Changing a minibinder against a Duganella NTF2 fold protein

The starting design is a helical minibinder of 91 residues that rests its third and fourth helices against an NTF2 fold immunity protein domain-containing protein from Duganella sp. Root198D2. The structures and binding outcomes that follow all come from computation, and none has been measured.

Target sequence: MATTETMLGNAKAVATEFFHEMTEWEKWCAEFDVNRSSEETHELRLTRLEAIFNNYLTAKALKHKQSRYEFLDFEMPPEFSHGISSVEPAEGGKVWVYKPTGMMNGRARFLMESEDGTWKVAFREDDVANTGKWRKALDL

Starting design: VREIYELRESPDFFERVDPDTLRRHLERLRDFFERRRDDPVARAALDDIDYMMRELRGIRSPDSREFFILLNYFRRFLRLTEPFFEDEGDE

Co-folded model of the target and the binder:
């Protein structure tokens, strides 16, 4: 039987792995010469992002179109390279993982859910300017 | 200002926004948020607009990797600030 501390640690570990993979994707996107904006470059970015999401997102989240698939947004310095600032229990045995966004002094939080004993990312909320007001994000 | 946000969805965003165009957009956004400084979101947006304008001064070519990175930052900024306009209406 997992303790709350063990549960939080396991969810945090998966979120850390997800953030690392997203960070590497962002760095990789920034290395392409997209001033030419070829379909080939776009497809390579999309394919790698899909592989990350397939590994880390809940089944429900995978069924919804994420706007990041359409726009392939990335940042430098990478948005996901900002460390986890805190982790806390959420309702229903779920876990919130918090991090700075690196833009507008904002914060993001990611809801982690366990699917058949495997932690997954369910969705993201943003507190855009660190005002305490959370809004559902359009993408991860 | 709203037309700037609509451009974000354009499939040719990176071809349409050259350095002079980005500067004009940032200046218009700065004017918009300056008028709303009592809102903490607007104050945070102004800080990021200042950051982008500083980065833009170092851009020597629309074909540079630095400009491509800046444009991606700008498009993320537009996404984060768009709900502000849904509550405030057009400029």
């Amino acid at each position: 039987m997992a303790t709350t501390e063990t549960m939080l640690g396991n969810a945090k570990a998966v979120a850390t792995e997800f953030f690392h993979e997203m960070t590497e994707w962002e760095k990789w996107c920034a290395e392409f010469d997209v001033n030419r904006s070829s379909e080939e470059t776009h497809e390579l970015r999309l394919t790698r992002l899909e592989a990350i999401f397939n590994n880390y997102l809940t089944a429900k989240a995978l069924k919804h179109k994420q706007s990041r698939y359409e726009f392939l947004d990335f940042e430098m310095p990478p948005e996901f390279s900002h460390g986890i600032s805190s982790v806390e229990p959420a309702e229903g045995g779920k876990v919130w993982v918090y991090k700075p966004t690196g833009m507008m002094n904002g914060r993001a939080r990611f809801l982690m859910e366990s699917e058949d004993g495997t932690w997954k990312v369910a969705f993201r909320e943003d507190d855009v300017a660190n005002t305490g007001k959370w809004r559902k994000a359009l993408d991860l | 200002v709203r037309e700037i946000y609509e451009l974000r969805e354009s499939p040719d965003f990176f071809e349409r926004v050259d350095p002079d165009t980005l500067r004009r957009h940032l200046e218009r956004l700065r004017d918009f948020f300056e008028r709303r400084r009592d809102d903490p979101v607007a104050r945070a947006a102004l800080d990021d607009i200042d950051y982008m304008m500083r980065e833009l001064r170092g851009i020597r070519s629309p074909d540079s990797r630095e400009f491509f990175i800046l444009l991606n930052y700008f498009r993320r900024f537009l996404r984060l600030t768009e709900p502000f306009f849904e509550d405030e209406g057009d400029e």

The binder's third helix lies along target Met104, Ala129 and Thr131. Its fourth runs from target Ala30, past Phe74 and Met103, to Arg135. Each new design modifies the working design, the best so far.

What happens if we change binder Asp63, a loop residue with no lasting target contact, to Tyr?

Result: Predicted binding is about the same, and the change is dropped. The ring only grazes target Asp33 and Val34.

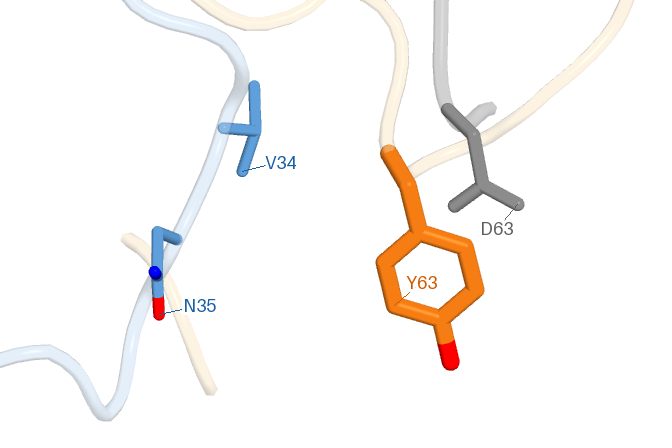
Asp63 to Tyr near target Val34 and Asn35, with the old side chain gray, the new one orange and target residues blue. These views use one predicted model apiece and draw its polar contacts as dashes; the text follows the consensus of the predictions, so the two can differ.

What about Val41 to Gln with Arg79 to His? Val41 rests on target Ala129, while Arg79 hydrogen-bonds to target Ser67 and pairs with Asp73.

Result: The modelled interaction holds level, so neither is kept. Gln41 hydrogen-bonds to the target's Val128 backbone and His79 to its Asp139, perhaps offsetting the lost bonds.

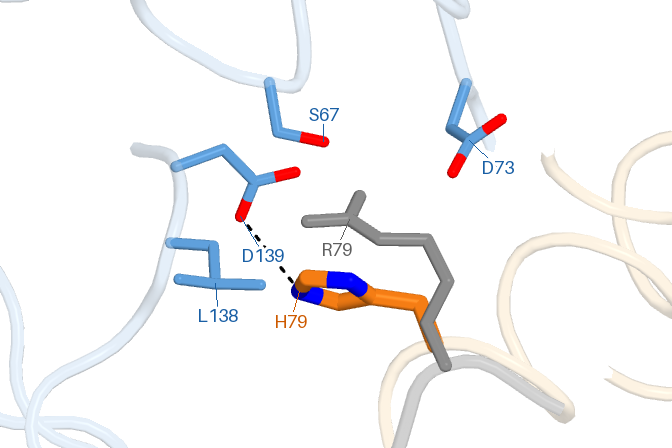
Arg79 to His, with target Ser67, Asp73, Leu138 and Asp139.

How does the design fare with Ala44 to Gly, which removes a methyl group lying against target Met104?

Result: Expected affinity hardly moves, and alanine stays. Gly44 only brushes Met104, suggesting that the methyl contributes little.

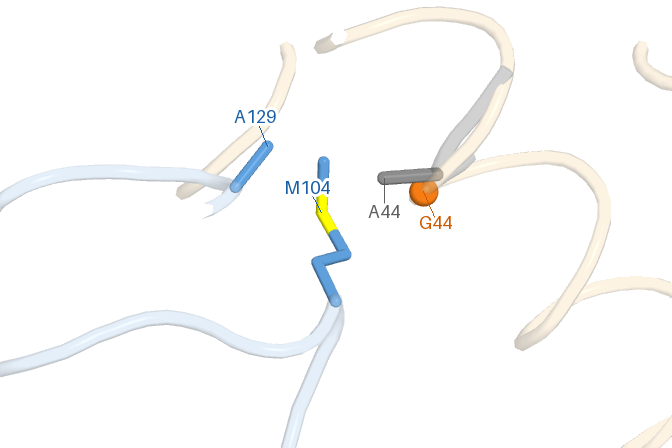
Ala44 to Gly, with target Met104 and Ala129.

Suppose we combine Tyr51 to Arg, Asn72 to His and Asp87 to Ala? Only Asn72 has a steady target partner, Phe74.

Result: This design outperforms the start in silico and becomes the working design. His72 also lies on Phe74, Arg51 skims target Met76, Pro77 and Gly102, and Ala87 makes no lasting contact. A ring may suit Phe74 better than an amide, but no change can be credited individually.

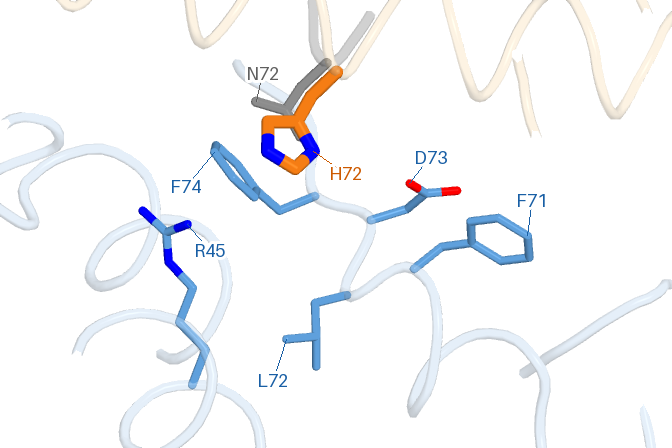
Asn72 to His, with target Arg45, Phe71, Asp73 and Phe74.

What does Arg79 to Lys do? The arginine now hydrogen-bonds to target Ser67 and leans on Leu138.

Result: It is predicted to weaken binding, and arginine stays. Lys79 keeps both contacts and adds salt bridges to target Asp73 and Asp139, but packing slips at binder Ala44, Asp48 and Arg76. Positive charge alone appears insufficient here.

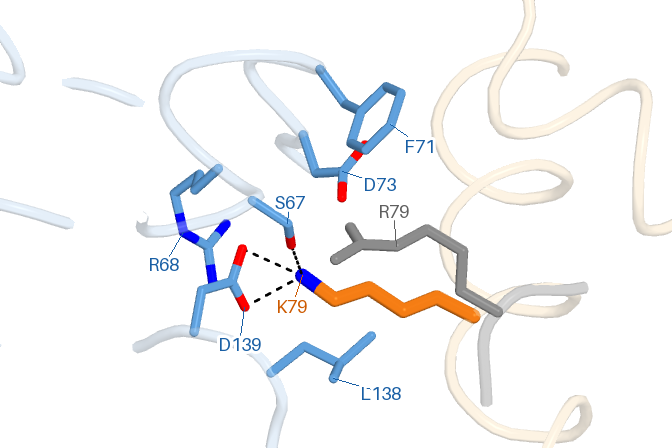
Arg79 to Lys, with target Ser67, Asp73, Leu138 and Asp139.

Next, how do Ala44 to Leu and Asp48 to Ile behave? Ala44 touches target Met104 and Ala129, while Asp48 touches Met103 and Met104 and hydrogen-bonds to the latter's backbone.

Result: The modelled interaction gets much weaker, and both are discarded. The new side chains still meet Met104, but the hydrogen bond is gone and binder Pro40 leaves target Thr131. Added bulk may displace the helix.

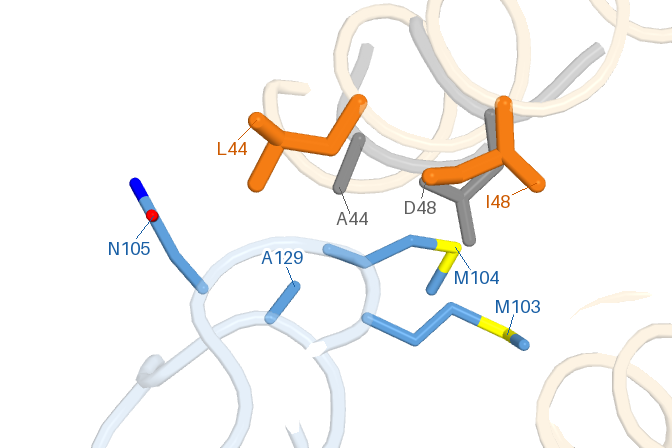
Ala44 to Leu and Asp48 to Ile, with target Met103, Met104, Asn105 and Ala129.

What follows from His72 to Tyr, Phe77 to Leu and Pro83 to Thr? On the target, His72 touches Phe74, Phe77 touches Met103 and Met104, and Pro83 touches Arg135.

Result: The design is far less likely to bind, by the model, and is set aside. It cannot be placed reliably on the target. Losing an aromatic face against the methionines is one possible cause, though no change is tested alone.

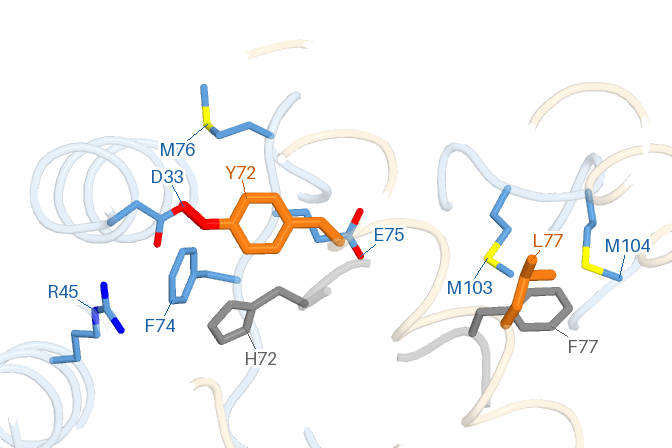
His72 to Tyr and Phe77 to Leu, with target Phe74, Met103 and Met104.

And Tyr73 to Phe with Glu88 to His? Tyr73 lies against target Glu75 and Met103, while Glu88 has no steady partner.

Result: Predicted binding is essentially unchanged, and neither is adopted. Phe73 keeps Met103 but loses Glu75, and His88 finds no partner. The tyrosine hydroxyl seems dispensable.

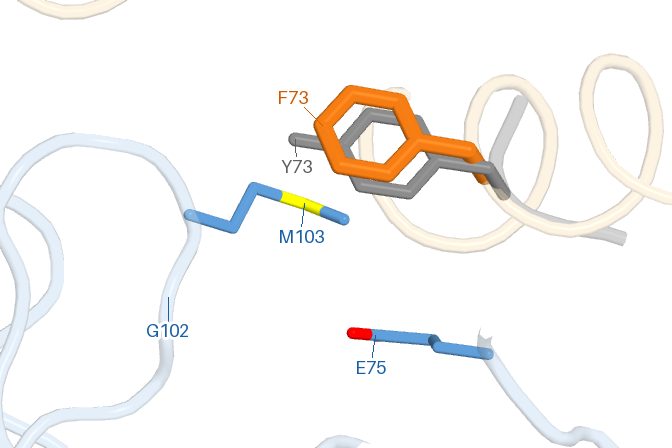
Tyr73 to Phe, with target Glu75, Gly102 and Met103.

Now what of Ala44 to Phe, Asp48 to Trp and Phe68 to Asp? The first two sit against target Met104, and Phe68 against target Val34 and Phe74.

Result: This combination is expected to reduce affinity sharply and is dropped. No dependable binding arrangement emerges. Large rings may crowd Met104, and aspartate is a poor chemical match for a nonpolar patch.

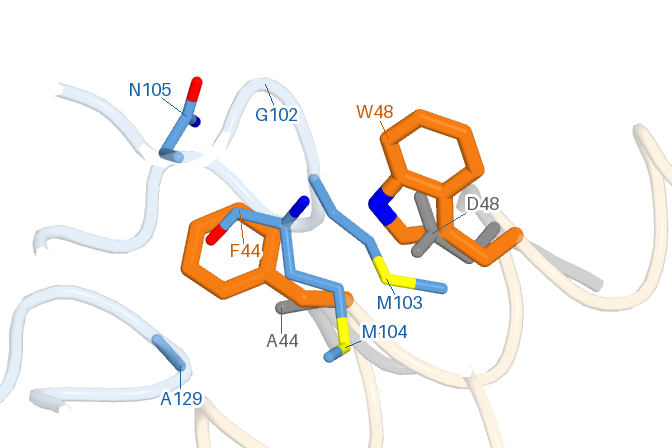
Ala44 to Phe and Asp48 to Trp, with target Met103, Met104 and Ala129.

Where does Arg76 to Ala take us? The arginine forms salt bridges with target Glu75, Glu79 and Asp139, yet sits close to the like charges of target Arg68 and Arg124.

Result: The design underperforms in silico, so Arg76 stays. Alanine merely touches Glu75. The lost attraction to this acidic cluster probably outweighs any relief from repulsion.

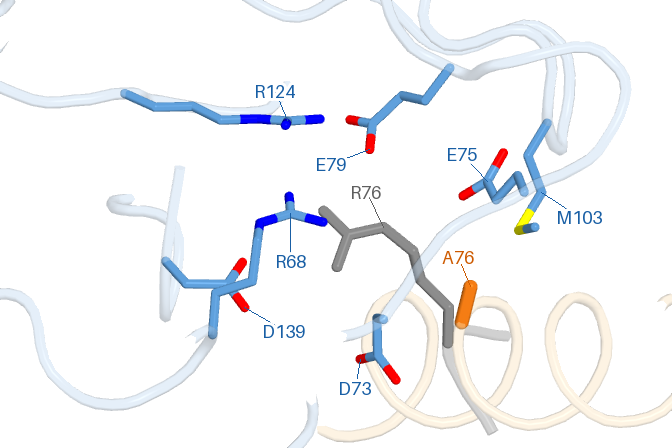
Arg76 to Ala, with target Arg68, Glu75, Glu79, Arg124 and Asp139.

What if Asp63 to Tyr comes together with Glu91 to Asp? Asp63 now grazes target Val34 and Asn35, and Glu91 has no lasting contact.

Result: The pair is predicted to strengthen binding, and both enter the working design. Tyr63 still only grazes those residues, Asp91 stays free, and binder Glu9 meets target Phe71. Tyr63 alone was neutral earlier, and the contacts offer no clear explanation.

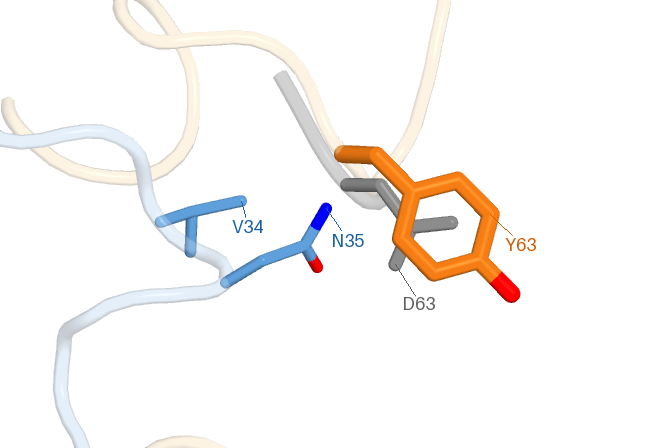
Asp63 to Tyr, with target Val34 and Asn35.

What comes of Phe33 to Tyr, at a second-helix position with no steady target contact?

Result: This is expected to enhance affinity and is carried forward. Tyr33 has no target partner either, but binder Arg76 and Arg79 gain salt bridges to target Asp73. The effect is presumably indirect, perhaps through how the helices settle.

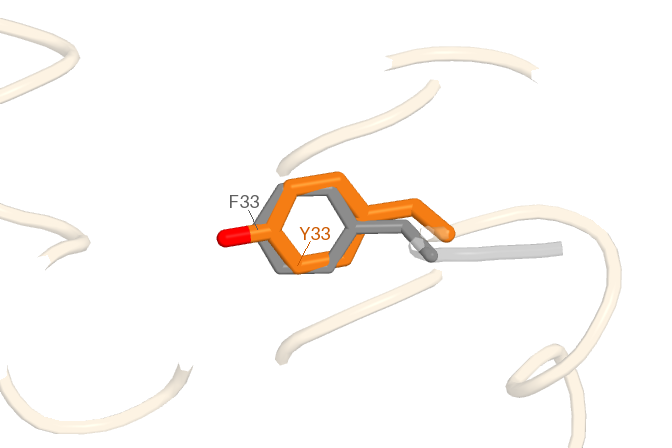
Phe33 to Tyr, with no target residue near enough to draw.

How about Asp48 to Tyr with Leu80 to Phe? Asp48 hydrogen-bonds to the target's Met104 backbone, and Leu80 nestles among target Met103, Met104, Val128 and Leu138.

Result: The design underperforms badly in silico, and neither change survives. Tyr48 lies on both methionines without the hydrogen bond, while Phe80 retains only Met103. A rigid ring may fit that hollow less well than leucine, though either change could be responsible.

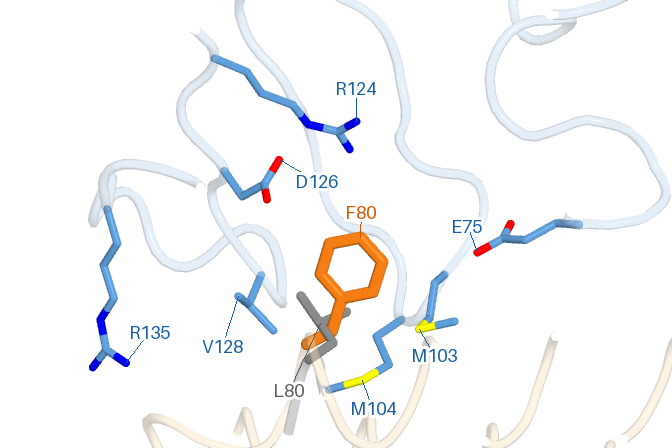
Leu80 to Phe, with target Met103, Met104 and Val128.

What do Glu9 to His and Tyr63 to His bring? Glu9 brushes target Phe71, and Tyr63 brushes target Val34.

Result: Predicted binding weakens greatly, so both are rejected. His9 settles on Phe71, His63 loses touch with the target, and contacts loosen along the binder's third helix. These peripheral changes do not readily explain so large a drop.

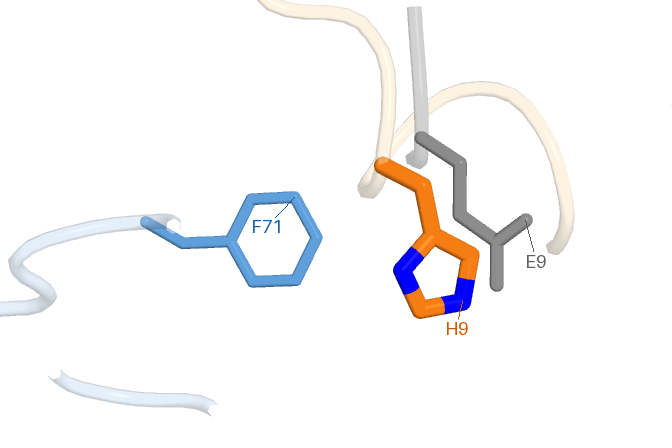
Glu9 to His, with target Phe71.

Consider Val41 to Thr, Ala45 to Asn and Ile69 to Val: what happens? On the target, Val41 touches Ala129, Ala45 touches Met104, and Ile69 spans Ala30, Phe74 and Met76.

Result: The modelled interaction gets far weaker, and the working design stands. Thr41 keeps Ala129, Asn45 scarcely meets Met104, and the shorter Val69 reaches only Met76. Reduced nonpolar packing is a plausible shared cause.

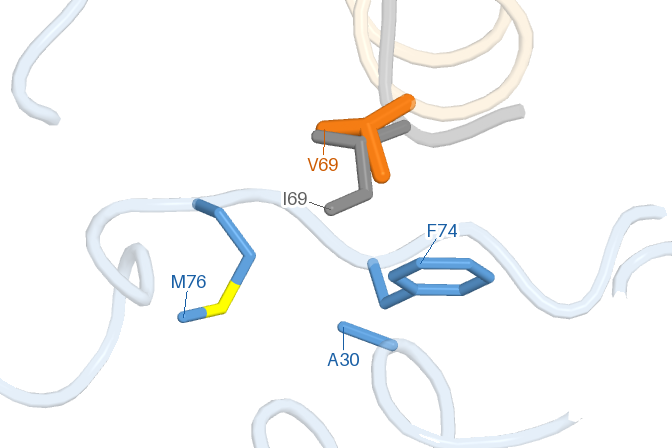
Ile69 to Val, with target Ala30, Phe74 and Met76.

What happens with His72 to Val, replacing the ring that lies on target Phe74?

Result: The design is about as likely to bind, by the model, and histidine stays. Val72 touches target Asp73 and Phe74, so a ring appears unnecessary here.

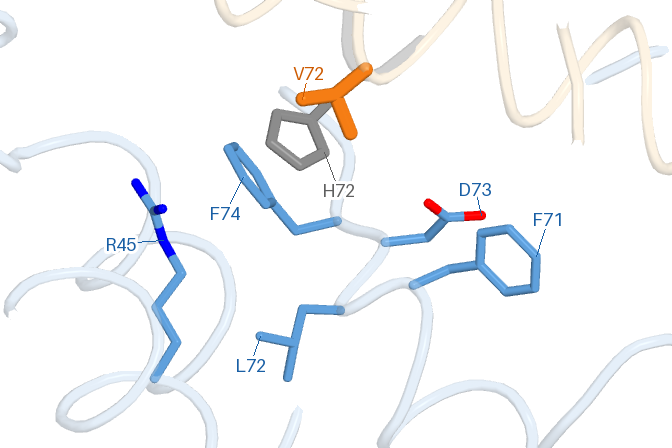
His72 to Val, with target Asp73 and Phe74.

The best design overall carries Phe33 to Tyr, Tyr51 to Arg, Asp63 to Tyr, Asn72 to His, Asp87 to Ala and Glu91 to Asp. It far outperforms the start in silico, with a confidently predicted interface in which Arg51 hydrogen-bonds to the target's Met76 backbone.

Final design: VREIYELRESPDFFERVDPDTLRRHLERLRDFYERRRDDPVARAALDDIDRMMRELRGIRSPYSREFFILLHYFRRFLRLTEPFFEAEGDD

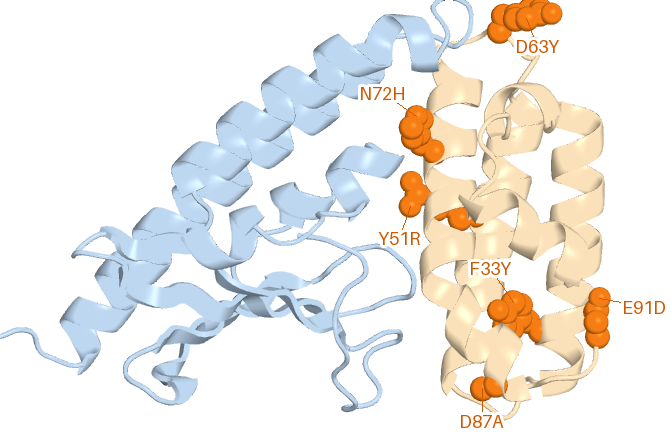
The final complex, target pale blue and binder pale orange, with side chains that differ from the start as orange spheres.

What does this target want? The predictions favor nonpolar cover for its Met103 and Met104, supplied by an aromatic ring at binder position 73, Phe77 and Leu80, with small residues at 44 and 45 and Asp48 bonding to the backbone. They favor binder Phe68 and Ile69 around target Phe74, where either histidine or valine serves at binder position 72. Much of this rests on combined changes.

Single changes support binder Arg76 facing the acidic cluster, arginine over lysine at 79, and Tyr33 away from the interface. The predictions argue against removing the charge at 76 and, less certainly, against bulky replacements at 44, 48 or 80 and against trimming the nonpolar side chains at 68, 69 or 77.